# Fitting a helical minibinder to the loops of a RidA protein

How does a small helical protein hold on to a surface made largely of loops and short side chains? This site, on a RidA family protein from Actinomycetes, mixes nonpolar proline, valine and leucine with exposed backbone and a negatively charged glutamate. A binder has to cover the nonpolar parts without stranding polar groups that would otherwise bond to water.

Target sequence: MLGRVTIERSNPPALHATPGYHHVTKIRADELVMLAGQCPLQPSGELAKGGLTGQTEQVIQNILVALDAAGATPTDVVRTVIYVASPVREQLSAVWTQLNESPLAPAFTSASTLLGVAQLGFPGQLVEIDVTAAL

Starting binder, 77 residues: SAFQRYFVRLFDIMHDDMDFEAAEAILRSIDDEEKADRMYERLAEYRDWLEANPDPETEELAEFVERLMERLAELRQ

All structures and outcomes here come from comparing computer predictions, and none is measured. Each candidate is an edited copy of the binder's running best and is judged against it.

## The E90 side chain and the L52 backbone

We begin with R42H. In the binder's third helix, R42 lies against target V88 and E90 and forms a salt bridge with E90. Predicted binding is reduced. Histidine still touches both residues but loses the bridge, probably because it is shorter and mostly uncharged.

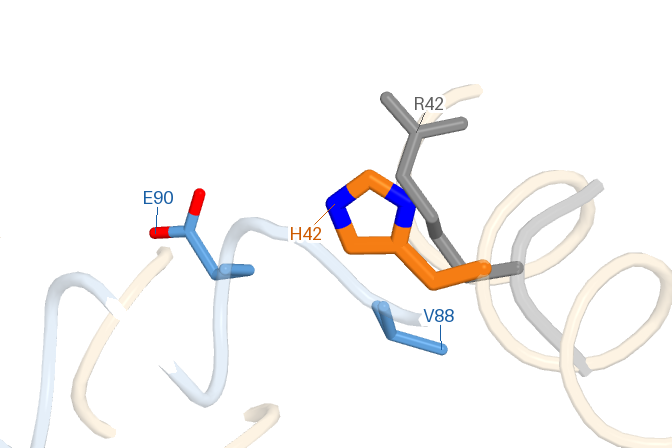
R42H near target V88 and E90, with the old side chain gray, the new one orange and target residues blue. Each close-up shows one of several predicted models, with close polar atoms joined by dashes; only those that persist from model to model count as bonds in the text.

D12E/R42S pairs a change at that arginine with one in the first helix, where D12 hydrogen-bonds to the backbone of target L52 and T53 and to the T53 side chain. The pair is predicted to destabilize the complex severely, and the binder has no reliable placement. Glutamate may overshoot the backbone, while serine cannot form a salt bridge.

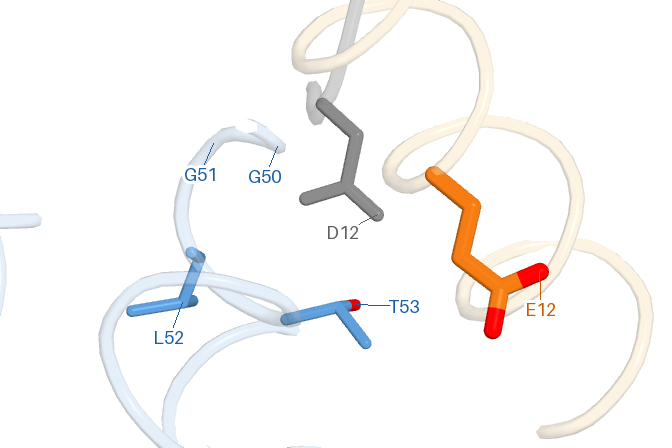
D12E with target G50, G51, L52 and T53.

H15Q replaces a first-helix histidine that rests against target L126. Predicted binding is greatly improved. Glutamine keeps that contact, adds G51, and hydrogen-bonds to the target's L52 backbone and Q91. Its flexible amide seems to reach partners that the ring could not, although contacts elsewhere shift too. This becomes the running best.

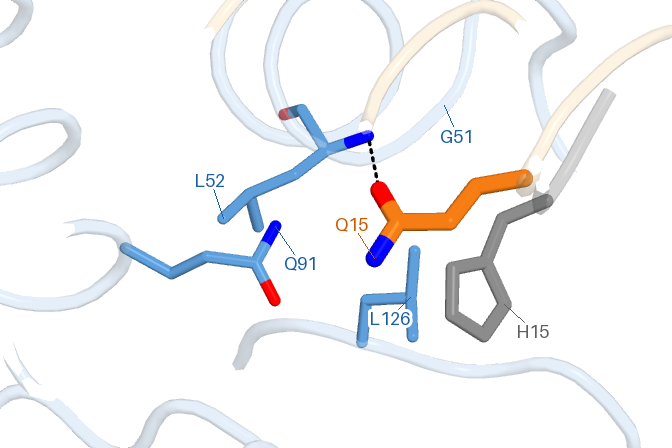
H15Q with target G51, L52, Q91 and L126.

## The surface around V88 and the P123 loop

In F11L/E57V, the first-helix F11 covers target V88 and Q91, while E57, in a binder loop, meets target P123 and G124. Predicted binding falls sharply, and no dependable arrangement emerges. Leucine may be too small to replace the ring, but the loop edit could also contribute.

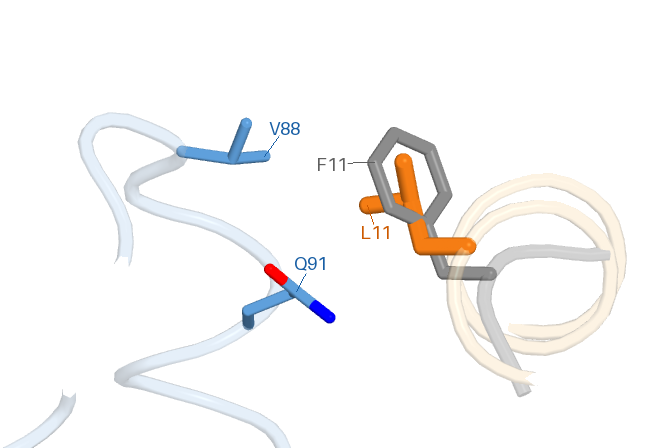
F11L with target V88 and Q91.

F7R/Y46I exchanges two aromatics: F7 in the first helix touches target V88 and E90, and Y46 in the third touches P87 and V88. This is predicted to destabilize the complex strongly, leaving its geometry uncertain. Arginine near E90 might look attractive, but any such benefit apparently fails to offset replacing both rings around V88.

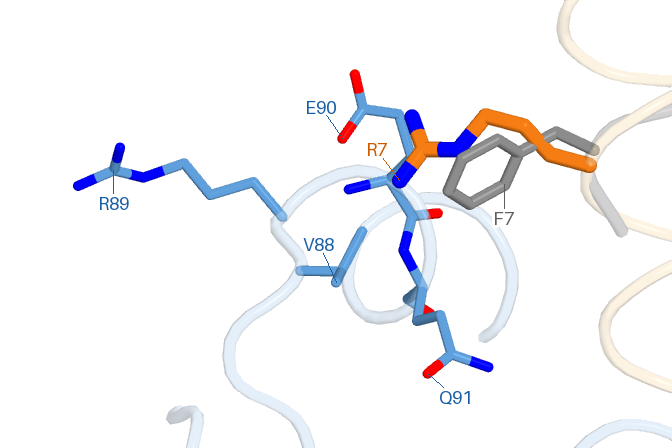
F7R laid onto the earlier design's pose, with target V88, R89, E90 and Q91.

With F11Y/Y46E, the edited residues are again the ring over target V88 and Q91 and the ring over P87 and V88. Predicted binding is much reduced, and the binder cannot be placed with confidence. Both edits add polarity beside nonpolar side chains, a plausible cost.

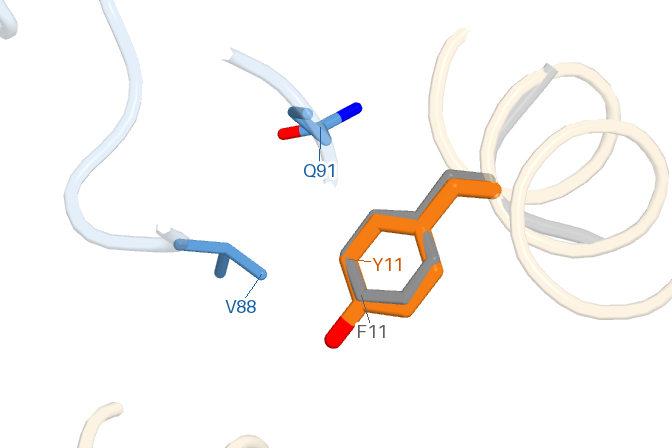
F11Y with target V88 and Q91.

Next comes F7M/E57K, changing the phenylalanine against target V88 and E90 and the glutamate against P123 and G124. The combination is predicted to stabilize the complex, and both edits carry forward. M7 touches E90, K57 keeps the loop contacts, and binder P56 now meets P123. Binder F3 and Q4 also regain contacts with E90 and S93 that lapsed with H15Q. Flexible methionine may let the helix settle, though neither edit can claim the gain alone.

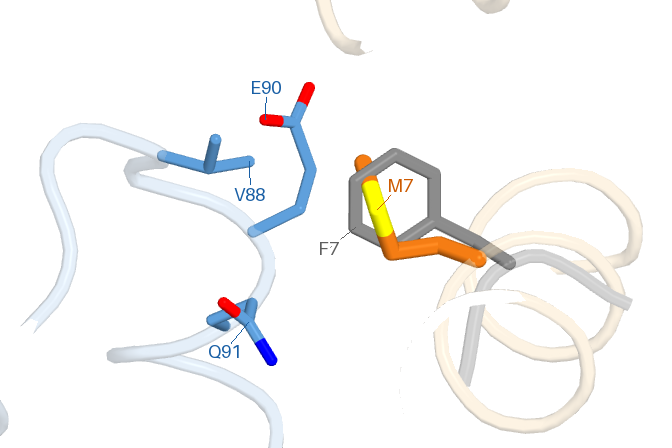
F7M with target V88, E90 and Q91.

## The helix at S93 and A94 and its neighbors

Q4M/E45L replaces a first-helix glutamine that hydrogen-bonds to target S93 and a third-helix glutamate that only grazes P87 and V88. Predicted binding is improved, making this the running best. M4 gives up the hydrogen bond but lies along E90, S93 and A94, and L45 rests on P87. Added nonpolar coverage at either position, or both, is the likely reason.

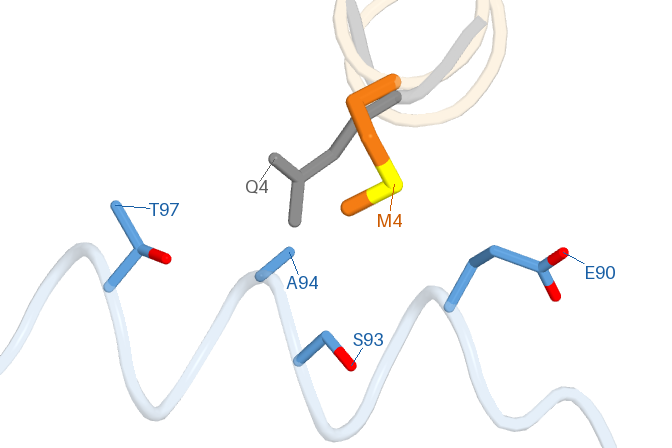
Q4M with target E90, S93, A94 and T97.

M4N/Y46V shortens that methionine along E90, S93 and A94, together with the tyrosine over target P87 and V88. A large loss of stability is predicted, with no trustworthy docking position. The smaller side chains probably leave both patches underfilled.

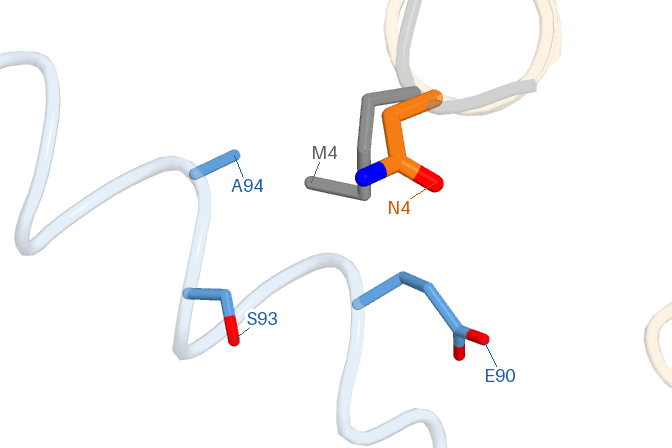
M4N with target E90, S93 and A94.

D12N/W49E edits the aspartate bonded to target L52 and T53 and the third-helix tryptophan spanning A85, S86, P87 and A118. Predicted binding drops steeply. N12 retains the hydrogen bonds, but E49 only brushes P87, and binder M4 loses S93 and A94. The missing tryptophan surface is the more obvious suspect, although removing the charge at position 12 may also matter.

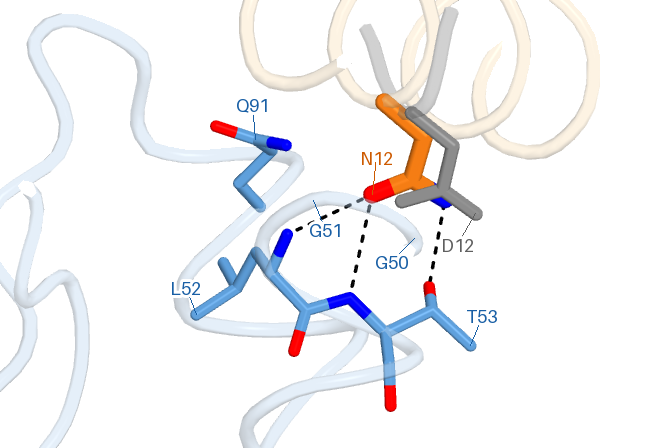
D12N with target G50, G51, L52, T53 and Q91.

In M4Y/D16M, the methionine along target E90, S93 and A94 changes alongside the first-helix D16, which hydrogen-bonds to the G50 backbone. The result is a large reduction in predicted binding. Y4 touches A94 and bonds to its backbone but gives up E90 and S93. M16 stays against G50 without the hydrogen bond. The one new bond apparently cannot repay these losses.

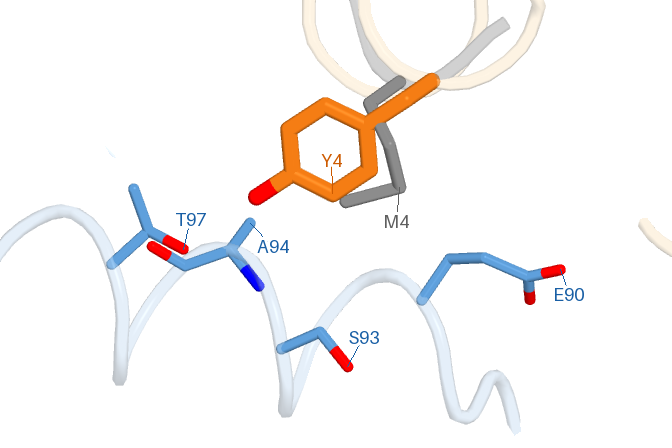
M4Y with target E90, S93, A94 and T97.

M7S/N53M alters M7, now against target E90 and Q91, and the binder loop's N53, which skims A118 and Q119. This candidate is predicted to destabilize the complex. S7 scarcely reaches E90, and M53 remains peripheral. Binder P54 also loses its backbone bond to target Q119, and D55 lets go of P123 and G124. A gap at position 7 or a disturbed loop could be responsible.

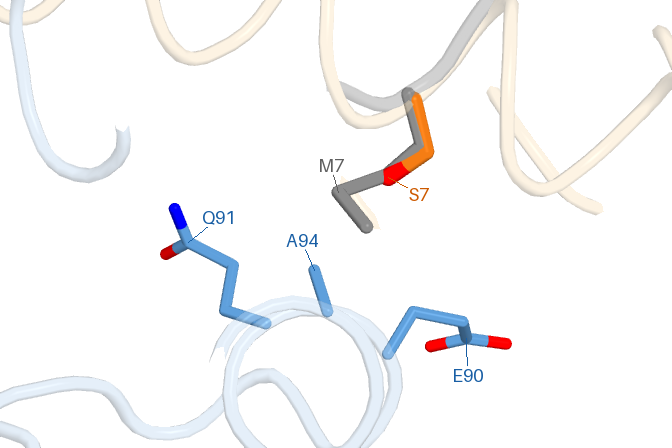
M7S with target E90, Q91 and A94.

## The charges beside G50 and E90

D16R/R42L swaps out the aspartate bonded to the target's G50 backbone and the arginine paired with E90. Predicted binding is heavily reduced. R16 and L42 still touch their neighbors, but the hydrogen bond and salt bridge are gone, as are the bonds from binder D12 to L52 and Q15 to Q91. Contact alone seems a poor substitute for polar pairing here.

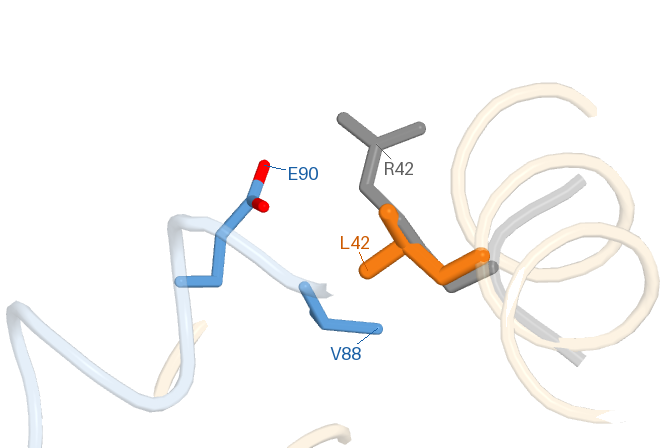
R42L with target V88 and E90.

R42E/Y46I changes the same partner of E90 and the tyrosine covering target P87 and V88. The complex is predicted to be far less stable, and its arrangement is unresolved. Glutamate would probably repel E90, while isoleucine offers less surface than the ring.

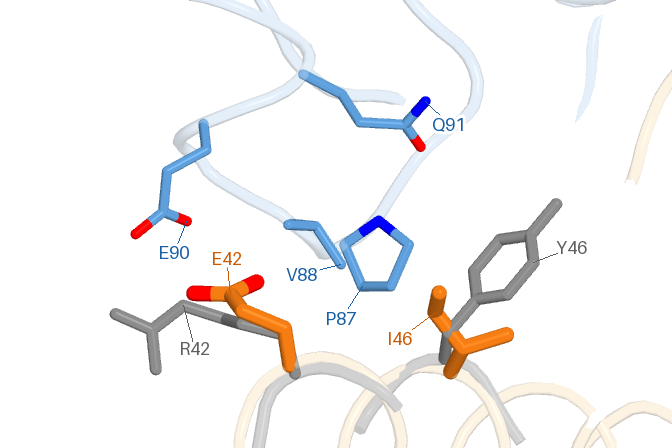
R42E/Y46I laid onto the earlier design's pose, with target P87, V88, E90 and Q91.

## The ring over V88 and Q91

F11Y, on its own, adds a hydroxyl to the ring lying on target V88 and Q91. Predicted binding is greatly reduced. Tyrosine touches the same residues, and binder N53 gains a backbone bond to Q119, but F3 loses E90 and M4 loses S93 and A94. The local contacts do not explain so large a drop; perhaps accommodating the hydroxyl displaces the helix.

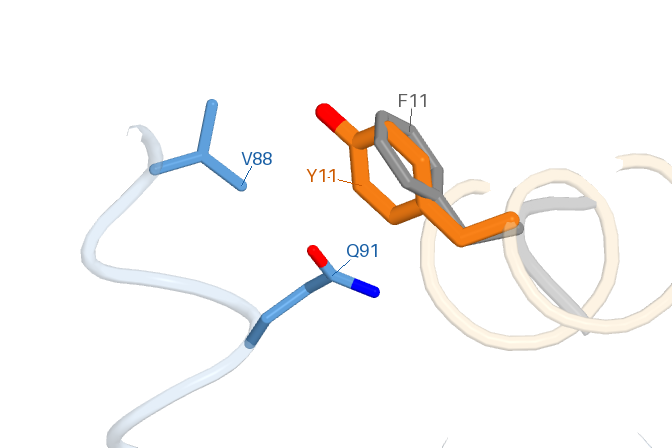
F11Y with target V88 and Q91.

F11H/K57D changes that phenylalanine over V88 and Q91 and the lysine against target P123 and G124. These edits are predicted to destabilize the complex substantially. H11 keeps only Q91, D57 makes no lasting target contact, and binder P54 and D55 lose Q119 and P123, respectively. A smaller, more polar ring and a loosened loop may both contribute.

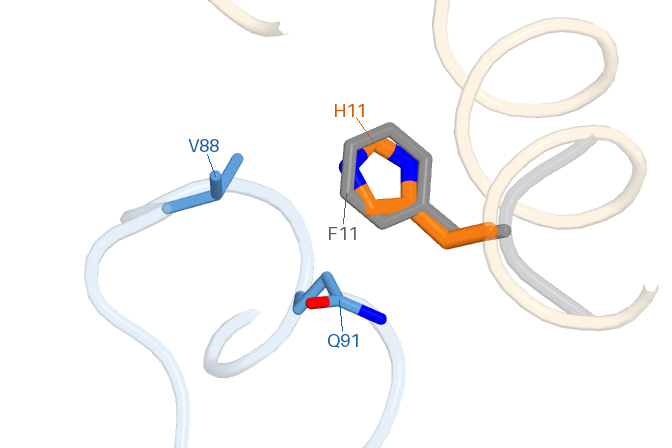
F11H with target V88 and Q91.

## What this target wants

The best design overall carries Q4M/F7M/H15Q/E45L/E57K. Its predicted binding is greatly improved over the start, and its interface is modelled with confidence.

Final binder: SAFMRYMVRLFDIMQDDMDFEAAEAILRSIDDEEKADRMYERLALYRDWLEANPDPKTEELAEFVERLMERLAELRQ

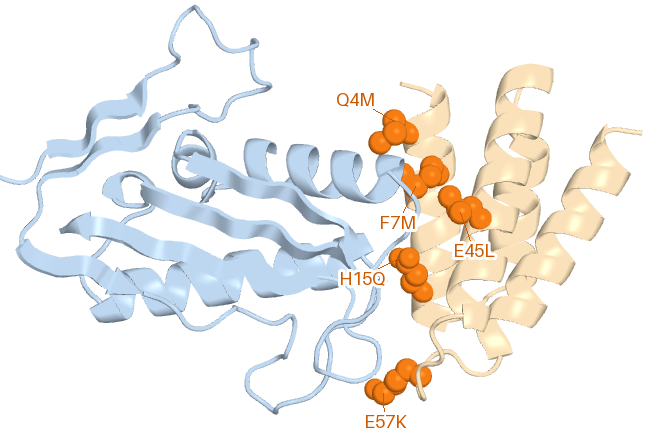
The whole final complex, with the target pale blue, the binder pale orange and side chains that differ from the start as orange spheres.

The predictions favor a nonpolar center with well-placed polar partners around it. Single edits give the clearest guidance: glutamine at binder position 15 to bond with target L52 and Q91, phenylalanine at 11 to cover V88 and Q91, and a long, positive arginine at 42 to pair with E90.

Paired edits support the rest less directly. They favor methionines at binder positions 4 and 7 along the target's E90 helix, and L45, Y46 and W49 around target P87. They also favor keeping D12 and D16 against the backbone from G50 to T53, and K57 beside P123 and G124.

The changes to avoid, by these predictions, are added polarity at position 11, smaller or acidic replacements for Y46 and W49, short polar residues at 4 and 7, and anything that gives up the salt bridge from R42 to the target's E90.